A nanobody against a clostridial HPr family phosphocarrier protein

Binding this HPr family phosphocarrier protein from Clostridia meant meeting two kinds of chemistry at once. A helical patch rich in leucine and methionine lies beside a strand bearing charged side chains, so the nanobody had to cover greasy surface while keeping polar groups satisfied. All structures and effects on binding described here were computed, not measured.

Target sequence: MVKREVIFRCPEDMQMKAVAMLIQKASSFRSNIWLQSGERRANGKSLLGVMSLGIQDQAELEVTAEGPDEDDALETVVAYLESSELS

Starting nanobody: QVQLQESGGGLVQAGGSLRLSCAASGSIDNIAGMGWYRQAPGKEREFVAGINRSGKIVYADSVKGRFTISRDNAKNTVYLQMNSLKPEDTAVYYCAVVVREYDSKKKPTLYEYEYWGQGTQVTVSS

The predicted pose of the binder on its target:
Amino acid sequence: MVKREVIFRCPEDMQMKAVAMLIQKASSFRSNIWLQSGERRANGKSLLGVMSLGIQDQAELEVTAEGPDEDDALETVVAYLESSELS
Amino acid sequence: QVQLQESGGGLVQAGGSLRLSCAASGSIDNIAGMGWYRQAPGKEREFVAGINRSGKIVYADSVKGRFTISRDNAKNTVYLQMNSLKPEDTAVYYCAVVVREYDSKKKPTLYEYEYWGQGTQVTVSS
């Protein structure tokens, strides 16, 4: 099990698109993936769960990955959350 | 401990409309989001539309402009108005609800629990 704290970077009007792309990337991994914002934790492969987390630009998140590809999963999700690929 | 009652599916001709509804009951005090998924024969289940507690809405690209999600908070009911239906919209439609609850072993963290309806068939004929 691996964890990392990240700052979510996303233009305000693109937040739901960013969540949809995050789910697409996370679902390609076999590992379980969780996102935590404050005291709320969501399944990183559930679009309804993550959109229900209510995260916004500059949100502090903890990403957790656990499974056979946990290192690759963590790196990919963290890189996406910080990179603003929505440009 | 959450029960979902779906209704509104059926057979309709292409270009027609259907309205799905899903009423949640049971342990529903902490609903964080409600939405719809669908699964066509031989395909993976896909997200259709969701609405969170703050009223933010997401649609799949394939349904934008044709489907409208709405919510009645007093009834804990989510609706999906489906217009301009196409044969490729044929699928079993599943209601889903996200509830957050404490895990007694990991307080104060609120964990998500996702509940699913049994599904309702929507068939669009050409």

Numbering is sequential along each chain. At the start, the binder's Tyr37, Phe47, Val58 and Val98 covered the target's Met16, Leu47, Leu48, Gly49 and Met51, while Leu110 in CDR3 paired its backbone with the target's Glu39 and Arg41. Each mutant was made from the best design so far, called the reference, and compared with it. All swaps were in the binder.

With I51T, K56G and L110F, predicted binding held steady. Phe110 kept leucine's backbone pairing and its contact with the target's Arg40, and also leaned on the target's Glu39. Both CDR2 positions remained peripheral. Elsewhere, the binder's Arg100 lost a hydrogen bond and lay near the like-charged Arg40, perhaps offsetting the extra packing. The starting design remained the reference.

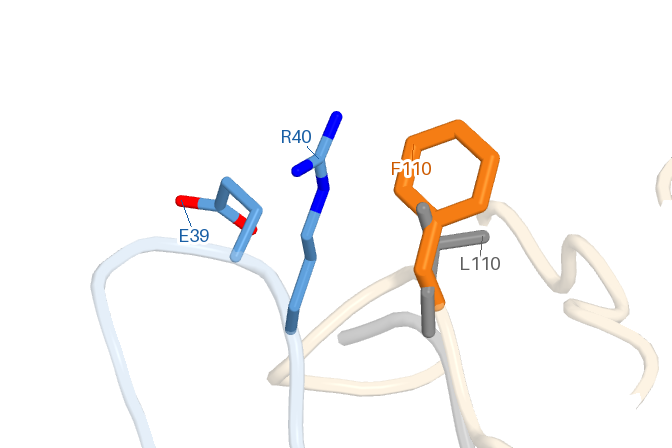
L110F beside the target's Glu39 and Arg40, with the old side chain gray, the new one orange and target residues blue. Only one of the repeated predictions is pictured each time, with dashes for its possible hydrogen bonds; the description keeps to bonds found in a majority of the models.

A32F, L110I and E112I were a predicted loss for binding. The binder's Ala32 had made a backbone hydrogen bond to the target's Ser52, and Glu112 had bonded to the backbone of the target's Asn43, which an isoleucine side chain cannot do. The mutant could not be placed reliably, so the cause remained open.

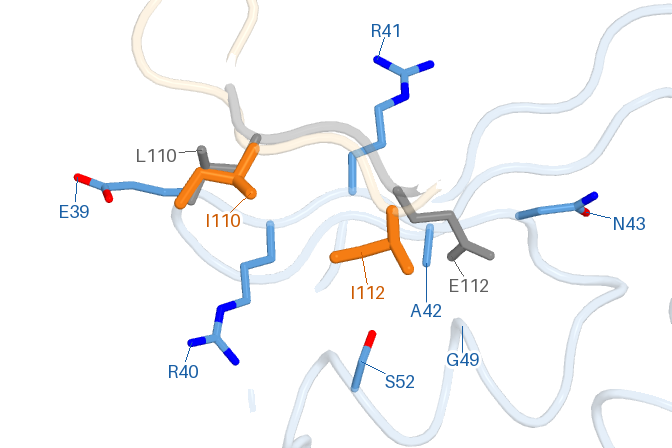
E112I and L110I with the target's Glu39 to Asn43, Gly49 and Ser52.

When G35L and L110F were introduced, predicted affinity fell, and no dependable binding geometry emerged. Since Phe110 had been tolerated before, suspicion rested on position 35 in CDR1. Glycine there had just grazed the target's Leu48, and there may have been no room for leucine.

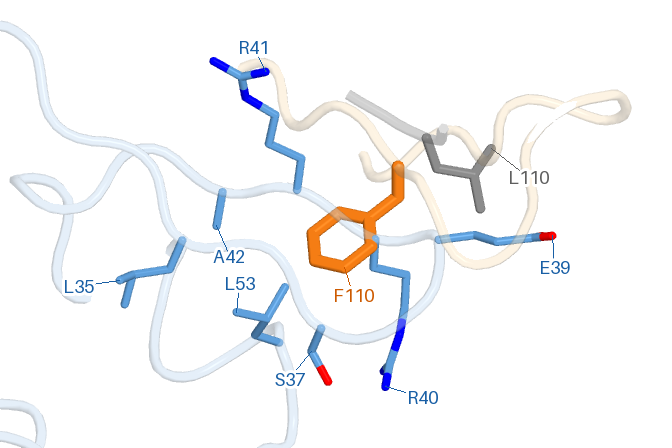
L110F laid onto the reference pose, near the target's Glu39, Arg40 and Arg41.

With G33N and Y111E, modelled binding deteriorated. The binder's Gly33 had skimmed the target's Leu48 and Ser52, while Tyr111 had rested against and hydrogen-bonded to the target's Arg41. Asparagine may have crowded the helix, but without a trustworthy complex the two swaps could not be separated.

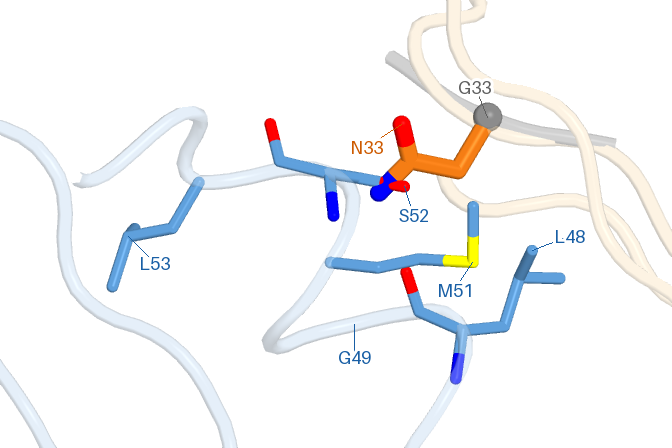
G33N laid onto the reference pose, near the target's Leu48, Met51 and Ser52.

G35A, G50R and P108T were a computed loss, leaving the binder's position uncertain. Both glycines had sat lightly against the target's Leu48, and the proline had contacted its Glu39. Arginine at 50 plausibly pushed bulk and charge into a nonpolar patch, though the other swaps may have contributed.

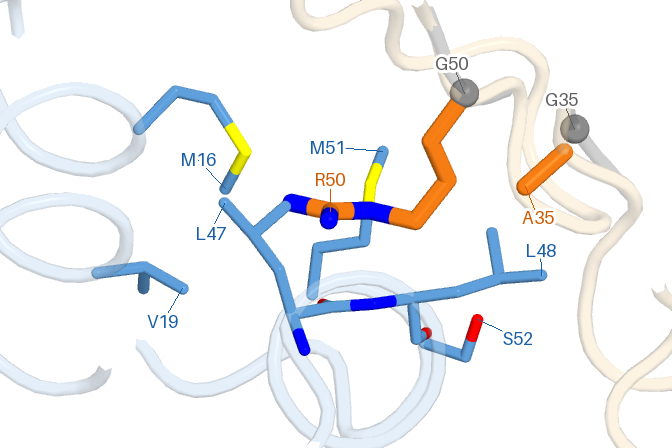
G50R and G35A laid onto the reference pose, near the target's Leu47, Leu48 and Met51.

After V98A and L110S, expected affinity fell. These CDR3 swaps shortened side chains that had covered the target's Leu48 and Gly49, and its Arg40, respectively. Lost nonpolar contact was a reasonable explanation, although the model offered no convincing arrangement in which to check it.

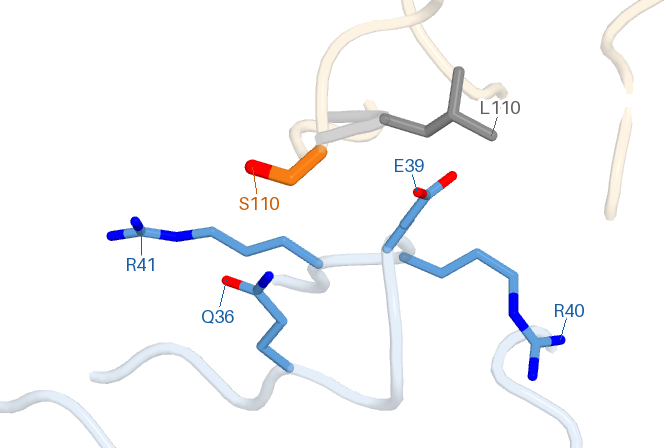
L110S laid onto the reference pose, near the target's Gln36, Glu39, Arg40 and Arg41.

With I51L and L110F, predicted binding held steady. Position 51 still only brushed the target's helix, and Phe110 again added contact with the target's Glu39 while preserving the backbone pairing. Again the binder's Arg100 lost a hydrogen bond and sat near the target's Arg40. The reference was still the starting design.

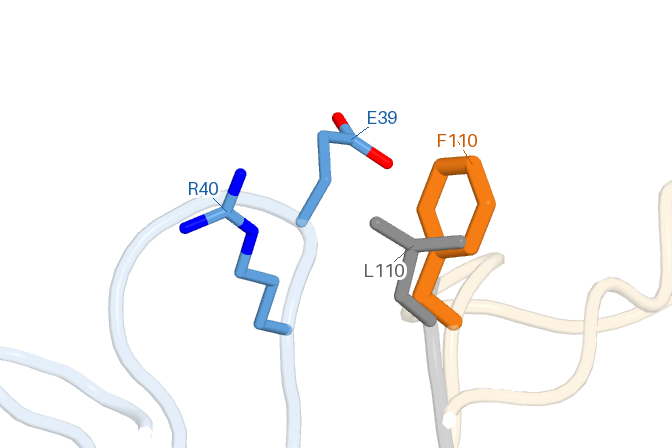
L110F next to the target's Glu39 and Arg40.

A32G, G33A and R100F were a predicted gain for binding. In CDR3, Arg100 had lain against the target's Arg40, Ser52 and Leu53 and bonded to the helix backbone. Phenylalanine surrendered that bonding but covered the same residues plus the target's Ala42, without placing a positive charge beside Arg40. In CDR1, Gly32 lost alanine's backbone bond to Ser52, while the new methyl of Ala33 settled against the target's Leu48 and Ser52. Better nonpolar fit probably outweighed the lost bonds, though no swap was tested alone. This mutant became the reference.

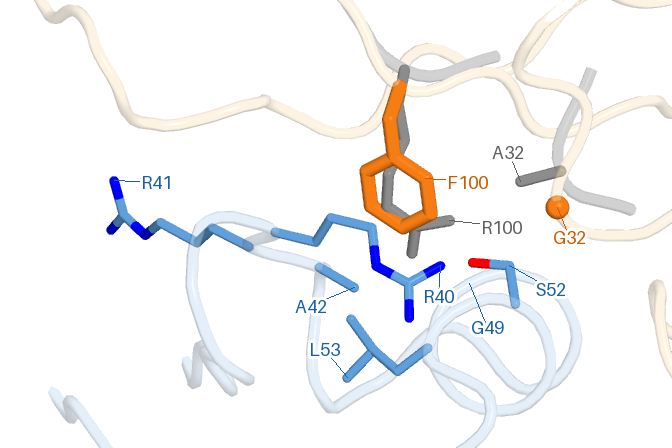
R100F and A32G with the target's Arg40, Ala42, Gly49, Ser52 and Leu53.

When A33L, T109S and L110V were introduced, modelled affinity fell sharply, and no credible complex was found. The binder's Ala33 already touched the helix, so leucine may have been too large. Valine also offered less reach toward the target's Arg40 than Leu110 had, while Thr109 had made little contact to lose.

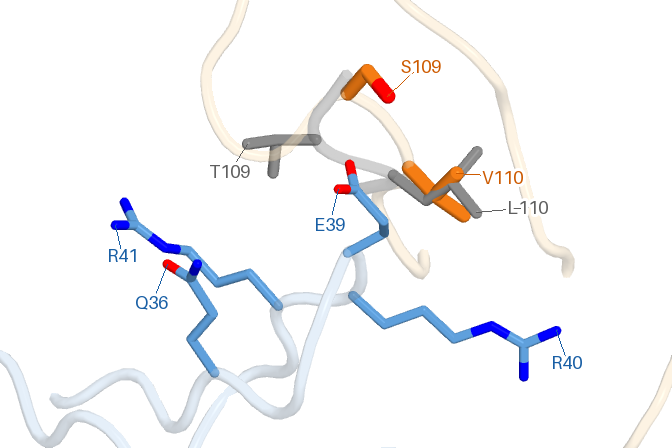
L110V and T109S with the target's Gln36, Glu39, Arg40 and Arg41.

With G32T, A33L and I57F, predicted binding deteriorated greatly, again without a reliable placement. The binder's Gly32 had been only lightly engaged with the target's Ser52, and Ile57 with its Met16 and Met51. Both mutants carrying Leu33 had now lost heavily, which suggested, without proving, a tight space against the target's Leu48 and Ser52.

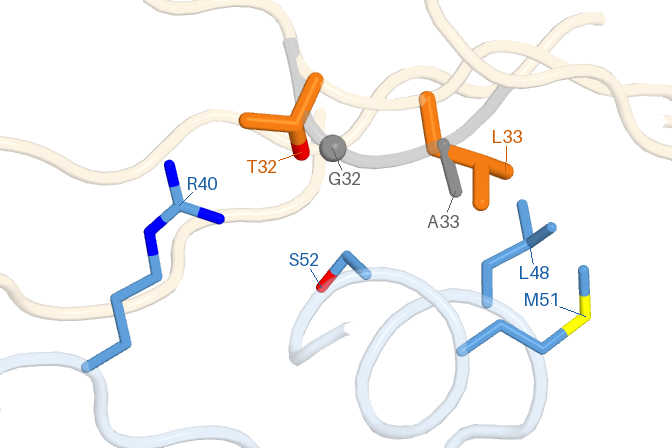
A33L and G32T with the target's Arg40, Leu48, Met51 and Ser52.

V58L, T109I and L110Y were a computed gain. In CDR2, Val58 had contacted the target's Met16 and Met51, and the longer leucine also reached its Ala20 and Leu47. Ile109 pressed against the target's Glu39 and Arg41, which threonine had scarcely met, and Tyr110 kept the backbone pairing while adding contact with Glu39. Charged side chains have nonpolar stems, which probably suited these larger neighbors. All three swaps entered the reference, although the binder's Lys107 now lay near the target's like-charged Lys3.

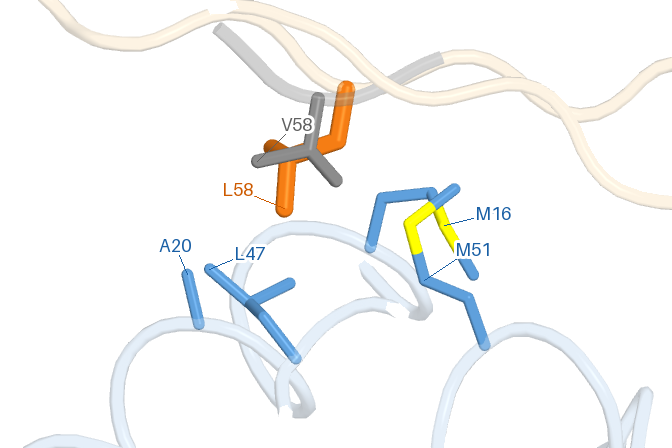
V58L among the target's Met16, Ala20, Leu47 and Met51.

After K107P and Y111D, expected affinity held steady. Proline removed the charge near the target's Lys3, and Asp111 replaced tyrosine's packing against the target's Arg41 with a salt bridge. Exposed ion pairs often gain little because water already stabilizes their charges, so this may have been an even trade. Neither swap was kept.

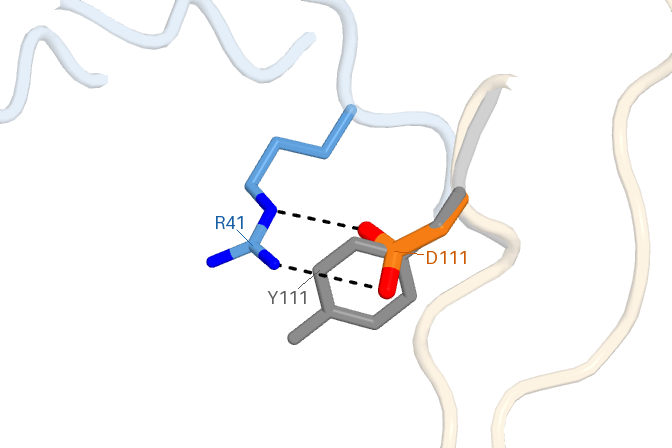
Y111D beside the target's Arg41.

With I57T and E114T, predicted binding improved. Position 57 remained marginal, and Thr114 gave up glutamate's hydrogen bond to the target's Ser46. However, the binder's Glu112 took over that bond and lay against the target's Gly49, while the backbone of the binder's Ala33 bonded to the target's Ser52. The benefit seemed to come indirectly, through better seating of other residues. This mutant became the reference.

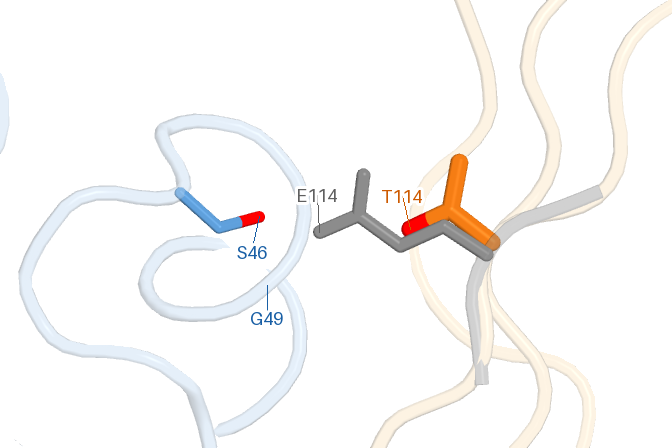
E114T near the target's Ser46 and Gly49.

R53D, K106R and T114E were a predicted loss. Asp53 in CDR2, where arginine had made no lasting contact, formed a salt bridge with the target's Arg40, and Glu114 regained its bond to the target's Ser46. Position 106 stayed clear. Yet the binder's Ala33 lost its backbone bond and Glu112 its contact with the target's Gly49. This reversal of the preceding changes hinted that glutamate at 114 interfered with seating on the helix.

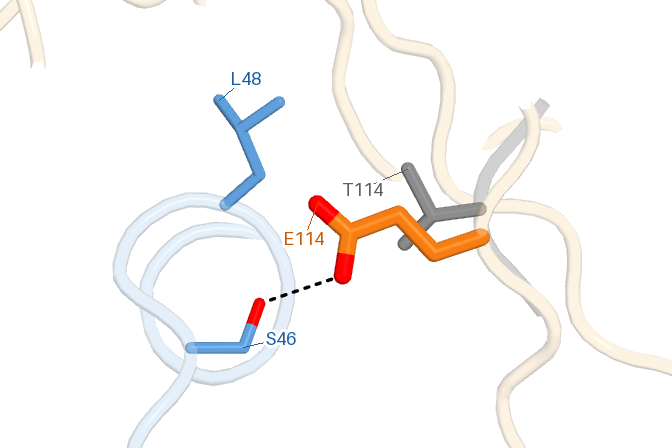
T114E near the target's Ser46 and Leu48.

When A33P, F100M and Y110F were introduced, modelled affinity fell steeply. Pro33 kept alanine's packing, but proline has no backbone NH, and the bond to the target's Ser52 disappeared. Met100 no longer reached the target's Leu53 as phenylalanine had, while Phe110 reproduced tyrosine's contacts. The binder's Lys56 and Leu58 also lost contact with the target's Met16 and Met51, respectively, suggesting a looser fit across the helices.

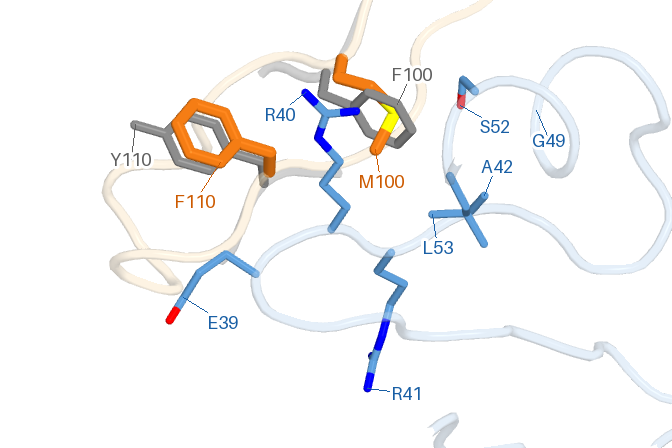
F100M and Y110F with the target's Glu39 to Ala42, Gly49, Ser52 and Leu53.

With D29S and K106R, predicted binding held steady. Neither the CDR1 position nor the CDR3 position engaged the target consistently before or after, which probably explained the indifference. The reference was unchanged.

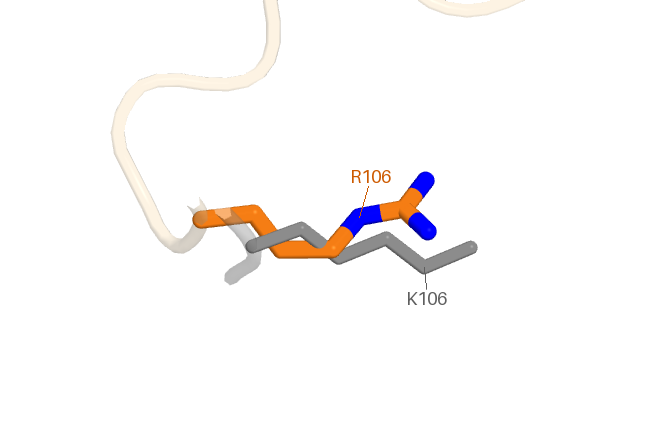
K106R, with no target residue close enough to be drawn.

The best design overall carried A32G, G33A, I57T, V58L, R100F, T109I, L110Y and E114T. Its interface was modelled with confidence, and its predicted binding was far better than that of the start.

Final nanobody: QVQLQESGGGLVQAGGSLRLSCAASGSIDNIGAMGWYRQAPGKEREFVAGINRSGKTLYADSVKGRFTISRDNAKNTVYLQMNSLKPEDTAVYYCAVVVFEYDSKKKPIYYEYTYWGQGTQVTVSS

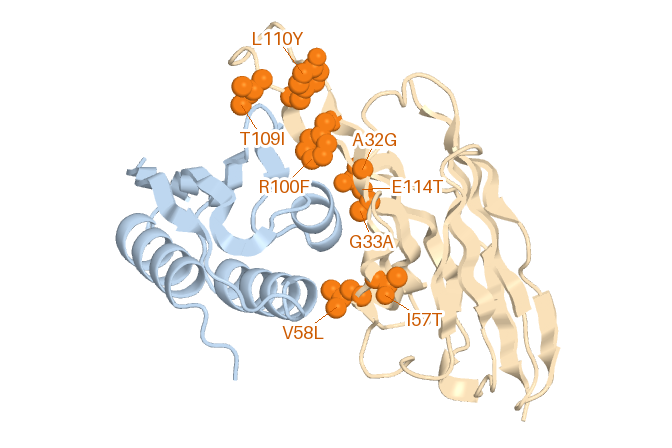
The final complex, with the target pale blue, the binder pale orange and side chains that differ from the start as orange spheres.

On this target, the predictions favored close nonpolar cover of the helices: binder Leu58 across the target's Met16, Ala20, Leu47 and Met51, Phe100 against its Arg40, Ser52 and Leu53, and Tyr37, Phe47 and Val98 around its Leu47 and Leu48. Binder position 33 appeared to suit a small side chain with a free backbone NH, as in alanine. Along the target's Glu39 to Arg41, they favored backbone pairing supported by substantial side chains, with isoleucine at binder position 109 and tyrosine at 110. Binder Glu112 supplied hydrogen bonds to the target's Asn43 and Ser46, with threonine preferred to a second glutamate at 114.

Although swaps were always tested in groups, the predictions argued against enlarging binder glycines 35 and 50, placing leucine, asparagine or proline at 33, and trimming side chains at 98 or 110. Mutants that added salt bridges to the target's arginines brought no predicted gain.